# Designing an antibody against a DUF4136 domain protein

The target is a DUF4136 domain-containing protein from a Planctomycetota bacterium. Its modelled binding site centres on a loop bearing two aromatic residues, with neighbouring strands and helices around it.

Target sequence: MMTQVRTPRSRLRCFLPLLLVAACASTPDDQWTQAEFKVTNAKVLHEVIMMSMVDLGYPLGRESSPGKGEVISGWNESRSPFYGRGFRLKAMVKYRSLEIGEHQLECRVEREVNESYQGLDDQRDQWKRVDDDIQRAGHLLAKIRAYLAP

Starting antibody Fv: VH: QVQLQQSGPGLVKPSQTLSLTCGISGDSITKTDVLWNWLRQSPSRGLEWLGRTYYRKKWYNDYAVSMKSRITINPDTSRNQFSLQLNSVTPEDTAVYYCARYPEMREDEDTEYEVVWGRGTLVTVSS VL: QSVLTQPPSASGTPGQRVTISCSGSSSNIGFFLVNWYQQVPGKPPKLLIYYNNKRSSGVSDRFSGSKSGTSASLAISGLQSEDEADYYCEAVENSTDELVFGGGTKLTVL

The predicted pose of the binder on its target:
């Protein structure tokens, strides 16, 4: 079940020449989906988050430290023409204790599109960040919840 | 609006080449956000994707792994159509063959998505 | 031996709700959108549900789709005799970049 979603704020990168308004490029903001979970052992929670990511196809990434309450995946990517330009997804989960047996999770799935794949096989990848994937963040939270269910 | 019209023989002898054509009306075969596909359907194997052709500044063709050695799909821009050739057929290639227009899937768009299928061509491979 | 697994049949009486499951893996349903097709005998498949849960133009709101993890489900409420058809799920397979289908579910309206 999707939890409460905060409204994102897009940051516009404006090219402001001295006297004229220039076209602005939009830079997406981080869009975190929050949820609360009944789980006593943070080490178990960390492992469940990692397993949930792997089950949904996110490769294991380099987390900073288990003590920071953070799991960051590698990129799960597709080059399928059915989806046009290639795209890739990276999952990020932060968790913190609210009280004994309860944690708050924040989940975000970063999405990038490959601007250069179209029409030319020999071009280098040019990944561009687009809006975060709120639906897949919800799916990841649901997977975590399923692992923690009695 | 967009319609696909299939043609080709319904009976092919074993070891010969199956050849079908899909004509396109209401759209251009060079539309850059569309993939032009061949599929087939049989009682024993169900629906199978065979391959596609599409235009992204140049032509691309991709084929199902199981079909790569025997299949060719060719666009024909002057006639606004695309063809299927399947070599060395056996009775297991007996199926209803479909062409289909698949627009690129856009996960984050609110726009309608529609897949257009040809009416199908039963091809029987038999002596 | 379809890549996506569906029950081969389903049935219900008029007015009932029926669900049809579609099971895949993290490299297809778990990663990509699921589409559903309805096929009446003698006709090509017709897109029914796209992008997991969106109804194609002209499709009754009695039809709904959902996805959880590596599985998808098609639900038909208020079952009617004209719903008797074959139903197929569809996704892209990331490892091969191929379009893959379920084996189909023949729905019988009793």
């Amino acid at each position: 079940m999707m939890t409460q979603v905060r409204t994102p704020r897009s940051r516009l990168r404006c090219f402001l020449p001295l006297l004229l308004v220039a076209a602005c490029a939009s830079t997406p903001d981080d869009q975190w989906t929050q949820a609360e979970f009944k789980v006593t052992n943070a080490k178990v929670l960390h492992e469940v988050i990692m397993m949930s990511m792997v089950d949904l196809g996110y490769p294991l990434g380099r987390e900073s430290s288990p003590g920071k309450g953070e799991v960051i995946s590698g990129w799960n990517e597709s080059r399928s023409p059915f989806y046009g330009r290639g795209f890739r997804l990276k999952a990020m989960v932060k968790y913190r204790s609210l009280e004994i047996g309860e944690h708050q999770l924040e989940c975000r799935v970063e999405r990038e599109v490959n601007e250069s794949y179209q029409g030319l096989d020999d071009q280098r990848d040019q990944w561009k960040r687009v809006d975060d994937d709120i639906q897949r963040a919800g799916h990841l939270l649901a997977k975590i919840r399923a692992y923690l269910a009695p | 609006q967009v319609q696909l019209q299939q043609s080709g023989p319904g009976l092919v002898k074993p070891s010969q080449t199956l050849s079908l054509t899909c004509g396109i009306s209401g759209d251009s075969i060079t539309k850059t956000d569309v993939l032009w596909n061949w599929l087939r359907q049989s009682p024993s194997r169900g629906l199978e994707w065979l391959g596609r052709t599409y235009y992204r500044k140049k032509w691309y063709n991709d084929y199902a792994v199981s079909m790569k050695s025997r299949i060719t799909i060719n666009p024909d821009t002057s006639r606004n159509q695309f063809s299927l050739q399947l070599n060395s057929v056996t009775p297991e290639d007996t199926a209803v063959y479909y062409c289909a227009r698949y627009p690129e899937m856009r996960e984050d768009e609110d726009t309608e998505y529609e897949v257009v299928w040809g009416r199908g061509t039963l091809v029987t491979v038999s002596s | 031996q379809s890549v996506l697994t569906q029950p081969p049949s389903a049935s219900g009486t008029p007015g009932q709700r029926v669900t049809i499951s579609c099971s895949g893996s993290s490299s297809n349903i778990g990663f990509f959108l699921v589409n559903w097709y309805q096929q009446v005998p003698g006709k090509p498949p017709k897109l029914l549900i796209y992008y997991n849960n969106k109804r194609s133009s002209g499709v009754s709101d009695r039809f709904s789709g959902s996805k959880s993890g590596t599985s998808a489900s098609l639900a038909i409420s208020g079952l009617q005799s004209e719903d008797e058809a074959d139903y197929y799920c569809e996704a892209v397979e990331n490892s091969t970049d191929e379009l893959v289908f379920g084996g189909g579910t023949k729905l019988t309206v009793l």

Every structure and outcome here is computed, and none comes from a laboratory measurement.

H: and L: mark the antibody's heavy and light chains, each numbered sequentially rather than by an antibody scheme. Residues without a prefix belong to the target. In the starting model, both chains surround the target's Phe82, with the heavy chain also covering Pro81 and the light chain covering Tyr83 and Phe87. Each candidate is built on, and compared with, the best design so far, called the template.

Candidate 1. H:E104M + H:T111E changes two CDR-H3 residues: H:Glu104 rests against Gly84, while H:Thr111 has no lasting target contact. Is this a better binder than the template? Result: no, they are predicted to be on par. Methionine still meets Gly84 and the new glutamate stays off the target, suggesting that position 104 does not need a negative charge. The template stays.

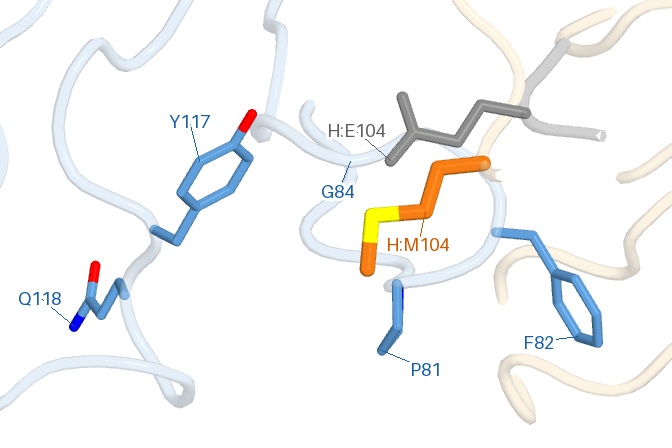
H:E104M, with the old side chain in gray, the new one in orange, and target residues including Pro81, Phe82 and Gly84 in blue. These views use one predicted model apiece and draw its polar contacts as dashes; the text goes by what most predictions agree on, which may be fewer bonds.

Candidate 2. H:M105F replaces a CDR-H3 methionine that lies against Tyr83 and shares a backbone hydrogen bond with Phe82. Would binding be unaffected? Result: no, predicted binding drops. Phenylalanine keeps both contacts, but framework H:Trp49 leaves Phe82 and H:Glu107 loses its salt bridge to Arg136. The rigid ring may shift the surrounding fit, at a cost that new hydrogen bonds elsewhere do not repay.

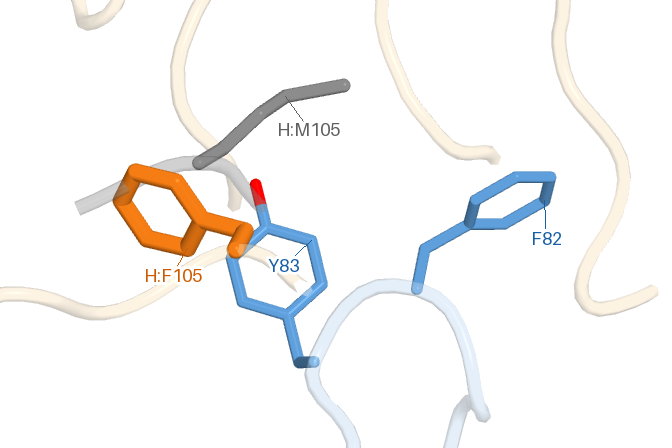
H:M105F beside target Phe82 and Tyr83.

Candidate 3. L:F31I + L:N94M alters two loops. In CDR-L1, L:Phe31 covers Asn76, Glu77, Ser78, Phe87 and Leu89, and its backbone bonds to Arg136. In CDR-L3, L:Asn94 touches Ser78 and hydrogen-bonds to the Glu77 backbone. Does binding improve? Result: no, modelled binding declines. The complex cannot be placed reliably, so the new contacts are unknown. Losing either the broad ring or the polar amide could be responsible.

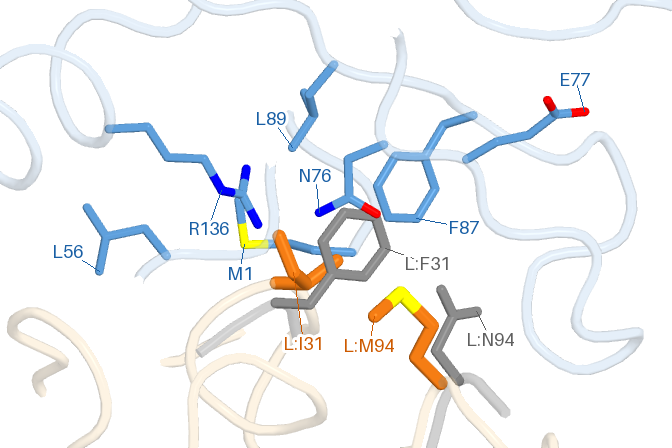
L:F31I + L:N94M near target Asn76, Glu77, Phe87, Leu89 and Arg136.

Candidate 4. H:L35Y + L:L33V replaces two leucines. H:Leu35 in CDR-H1 contacts Pro81 and Phe82, and L:Leu33 in CDR-L1 holds Tyr83 through packing and a backbone hydrogen bond. Is this the better binder? Result: no, it is predicted to be far poorer. No dependable binding arrangement emerges. Tyrosine may crowd the target loop, or valine may fall short of Tyr83.

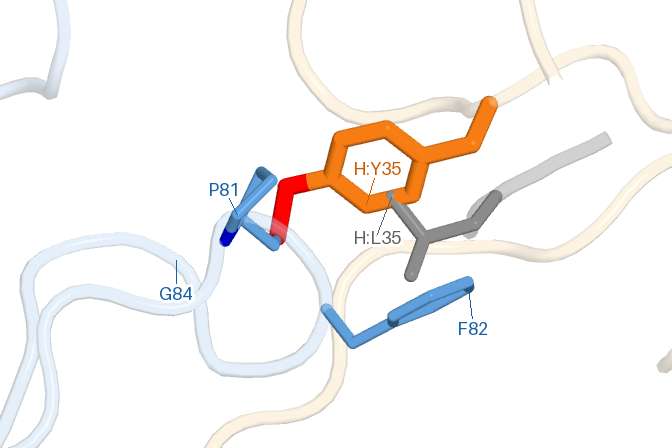
H:L35Y with target Pro81, Phe82 and Gly84.

Candidate 5. H:L35V alone shortens that same leucine beside Pro81 and Phe82. Would this leave binding as it is? Result: yes, computed binding is essentially unaffected. Valine reaches both residues, so a slightly smaller aliphatic group seems sufficient here. The template keeps its leucine.

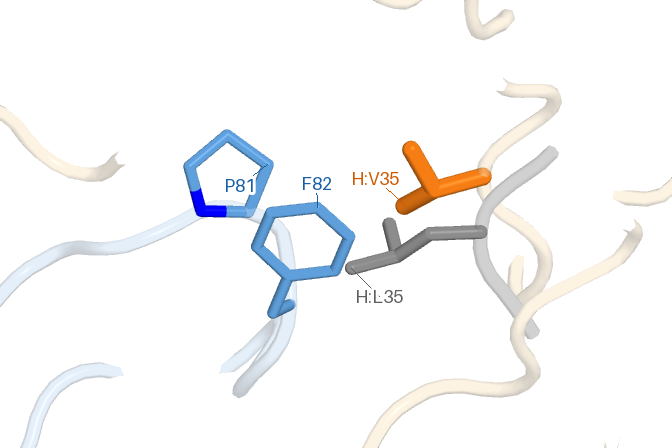
H:L35V next to target Pro81 and Phe82.

Candidate 6. H:E104I + L:S26R changes the glutamate on Gly84 and a CDR-L1 serine that touches Leu56. Does binding improve over the template? Result: yes, predicted binding improves, and both changes carry forward. L:Arg26 lies along Asp55, Leu56 and Gly57 and hydrogen-bonds to the backbones of Val54 and Asp55, plausibly because carbonyls near a helix end suit its positive tip. H:Ile104 stays on Gly84, and H:Arg56 gains bonds to the central loop, although the H:Glu107 bridge to Arg136 and the L:Asn94 bond to Glu77 disappear. Neither change can be credited alone.

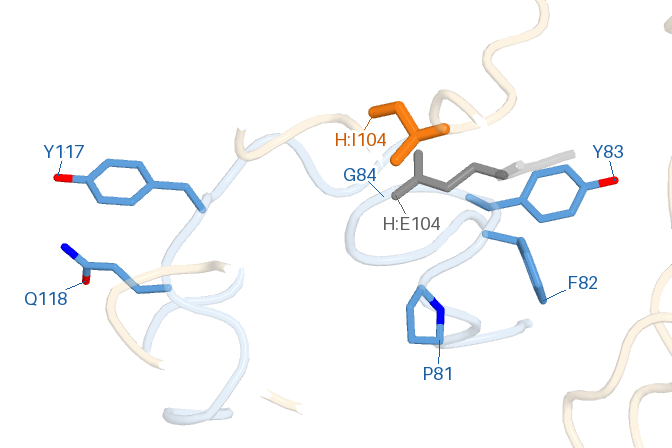
H:E104I among target Pro81, Phe82, Tyr83 and Gly84.

Candidate 7. L:F31L + L:F32R removes adjacent rings: L:Phe31 on the patch around Asn76 and Phe87, and L:Phe32 on Ser78, Tyr83 and Phe87. Does that make a better binder? Result: no, a far poorer one is predicted. Its position on the target is uncertain. Burying arginine's charge against two aromatic residues is a plausible cost, though the leucine may contribute.

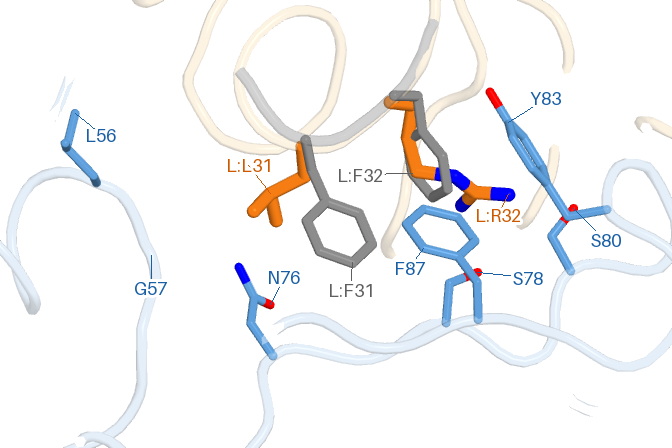
L:F31L + L:F32R overlaid on the template's pose, near target Asn76, Ser78, Tyr83 and Phe87.

Candidate 8. H:Y102F + H:I104L takes the hydroxyl off a CDR-H3 tyrosine touching Phe82 and moves the branch point of the residue on Gly84. Would binding be unaffected? Result: no, predicted binding drops sharply. There is no trustworthy structure whose contacts could explain this. Even chemically conservative changes can apparently upset the fit around this loop.

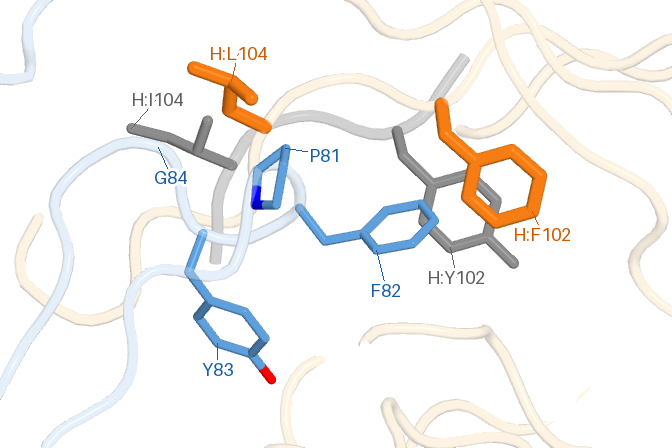
H:Y102F + H:I104L with target Pro81, Phe82, Tyr83 and Gly84.

Candidate 9. H:N37S + L:G30K shortens a CDR-H1 asparagine beside Phe82 and replaces a CDR-L1 glycine that grazes Arg136. Is binding improved? Result: no, computed binding declines steeply. The model settles on no clear placement. Serine could leave a gap beside Phe82, while lysine could repel Arg136 or strain a backbone shape that suits glycine.

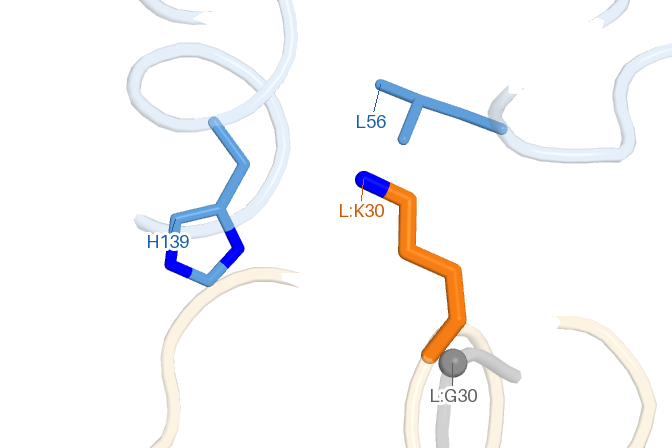
L:G30K overlaid on the template's pose, with target Leu56 and His139.

Candidate 10. H:R56G removes a CDR-H2 side chain that leans on Gly84 and hydrogen-bonds to the backbones of Pro81 and Gly84. Is this a better binder? Result: no, it is modelled as poorer. Glycine merely brushes Asp121, and H:Asn37 leaves Phe82. Nearby tyrosines pick up Leu120 and Asp121, but this apparently cannot replace arginine's hold on the central loop.

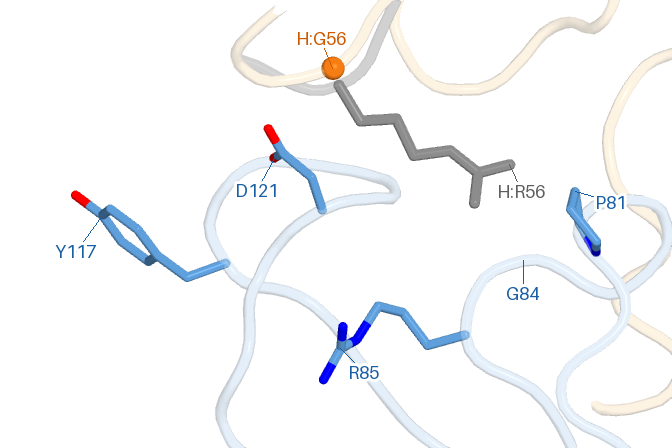
H:R56G near target Pro81, Gly84, Arg85 and Asp121.

Candidate 11. H:D110E + L:F31Y lengthens a CDR-H3 aspartate with no stable target contact and adds a hydroxyl to the ring spanning Asn76, Glu77, Ser78, Phe87 and Leu89. Would binding stay the same? Result: no, it is expected to drop. L:Tyr31 gains a hydrogen bond to the Asn76 backbone but loses Glu77 and Leu89, while H:Glu110 remains unengaged. Accommodating the hydroxyl may spoil the packing, though that change is not tested alone.

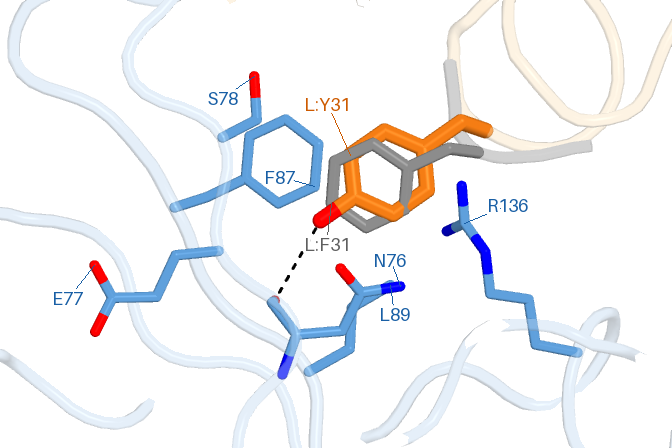
L:F31Y with target Asn76, Glu77, Ser78, Phe87 and Leu89.

Candidate 12. L:G30E + L:L99Y changes the glycine at the edge of Arg136 and a CDR-L3 leucine against Phe82. Does binding improve? Result: no, predicted binding declines greatly. The binding geometry is unresolved. Tyrosine may overfill the space around Phe82. Position 30 may also need glycine regardless of charge, but both of its replacements come with a change beside Phe82.

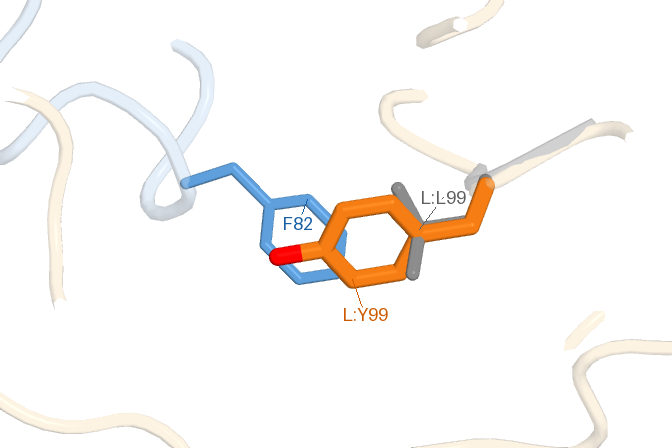
L:L99Y overlaid on the template's pose, beside target Phe82.

Candidate 13. H:D108E + L:F31M extends a CDR-H3 aspartate that has no persistent target contact and replaces the ring on the Asn76 and Phe87 patch. Is this the better binder? Result: yes, it is predicted to be better, and it becomes the template. H:Glu108 reaches Val113 and Val130 and forms a salt bridge with Arg111, as H:Glu107 loses its own bridge to that residue. L:Met31 keeps the ring's contacts except Leu89. Glutamate's extra reach may help, as may methionine's flexibility, but their effects cannot be separated.

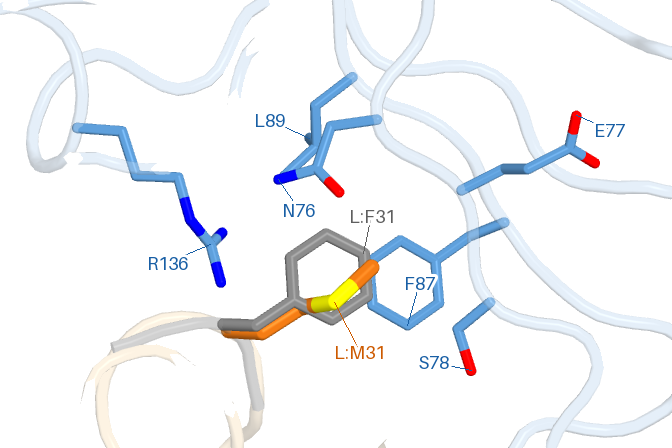
L:F31M with target Asn76, Glu77, Ser78, Phe87 and Leu89.

Candidate 14. H:M105I puts a branched residue where methionine meets Tyr83 and bonds to the Phe82 backbone. Would binding be unaffected? Result: no, modelled binding drops. Both contacts persist, but L:Leu33 no longer presses against Tyr83, and H:Lys57 leaves Leu120. Together with candidate 2, this suggests that a flexible, unbranched side chain lets its neighbours fit best.

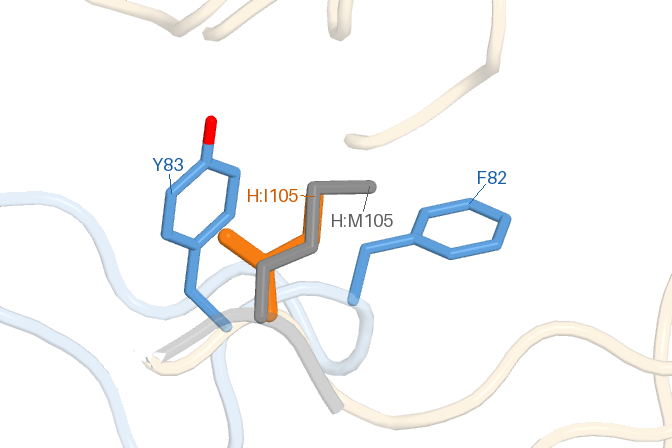
H:M105I beside target Phe82 and Tyr83.

Candidate 15. L:N94K replaces an asparagine that by now only skims Glu77 and Ser78. Does binding improve over the template? Result: yes, predicted binding improves, and the change is kept. L:Lys94 hydrogen-bonds to Asn76, and the L:Gly30 backbone gains a bond to Arg136. Lysine probably helps by combining reach with a hydrogen-bond donor, which the methionine in candidate 3 lacks.

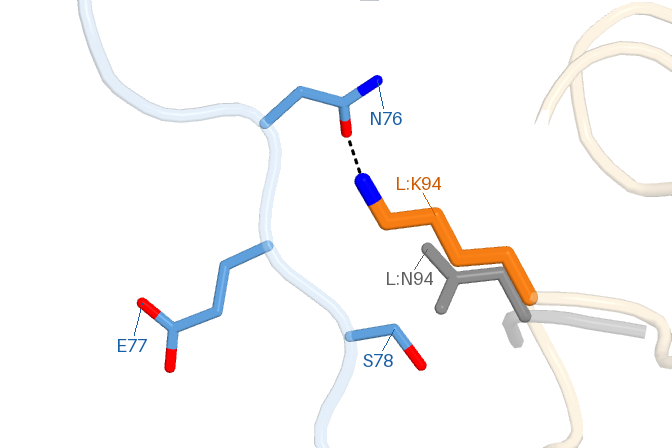
L:N94K near target Asn76, Glu77 and Ser78.

Candidate 16. H:Y102F + L:V92Y changes the tyrosine on Phe82 and enlarges a CDR-L3 valine touching Phe82 and Tyr83. Is this a better binder? Result: no, it is computed to be far poorer. The model offers no reliable complex. The new ring may crowd the target loop. H:Y102F also features in candidate 8, which hints that the hydroxyl matters without proving it.

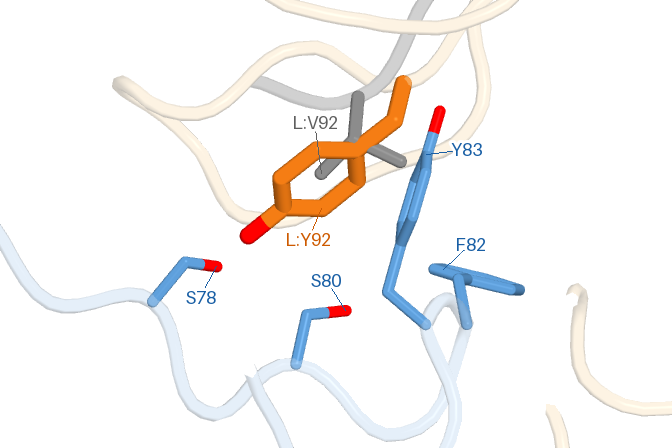
L:V92Y among target Ser78, Ser80, Phe82 and Tyr83.

The best design overall is candidate 15, carrying H:E104I + H:D108E + L:S26R + L:F31M + L:N94K. It is predicted to bind far better than the starting antibody, and its interface is modelled with confidence.

Final sequence: VH: QVQLQQSGPGLVKPSQTLSLTCGISGDSITKTDVLWNWLRQSPSRGLEWLGRTYYRKKWYNDYAVSMKSRITINPDTSRNQFSLQLNSVTPEDTAVYYCARYPIMREEEDTEYEVVWGRGTLVTVSS VL: QSVLTQPPSASGTPGQRVTISCSGSRSNIGMFLVNWYQQVPGKPPKLLIYYNNKRSSGVSDRFSGSKSGTSASLAISGLQSEDEADYYCEAVEKSTDELVFGGGTKLTVL

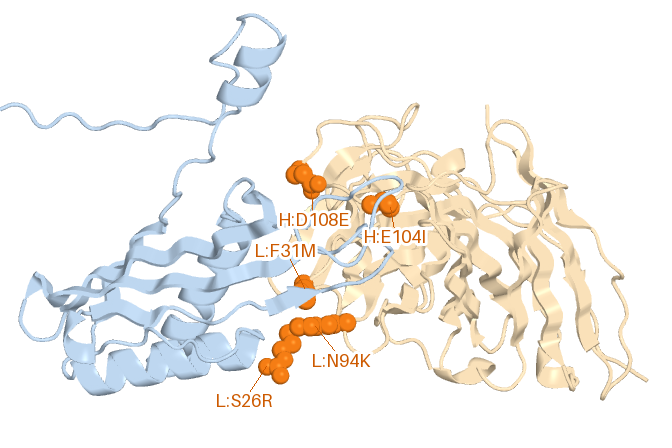
The final complex, with the target in pale blue, the antibody in pale orange, and side chains that differ from the start as orange spheres.

What does this target want from a binder? The predictions favor a snug, largely hydrophobic enclosure for Pro81, Phe82 and Tyr83. H:Leu35, H:Asn37, H:Trp49, H:Arg52, H:Tyr102, L:Val92 and L:Leu99 surround Phe82, while L:Phe32 and L:Leu33 cover Tyr83. Single changes point to a modest aliphatic residue at H:35, flexible methionine at H:105, and arginine at H:56 to bond with the loop's backbone.

Around that core, the predictions favor long polar side chains that reach further partners: lysine at L:94 for Asn76, arginine at L:26 for the Val54 and Asp55 backbones, and glutamate at H:108 for Val113 and Val130, although its Arg111 salt bridge is absent from the final model. Only the lysine is tested alone; the other two arrive with isoleucine at H:104 and methionine at L:31, respectively.

The predictions argue against a ring or a branched residue at H:105 and against stripping H:56 to glycine. On the less direct evidence of paired changes, they also discourage tyrosine in place of the aliphatic residues around Phe82, removal of the H:Tyr102 hydroxyl, and charged residues at L:30 or L:32.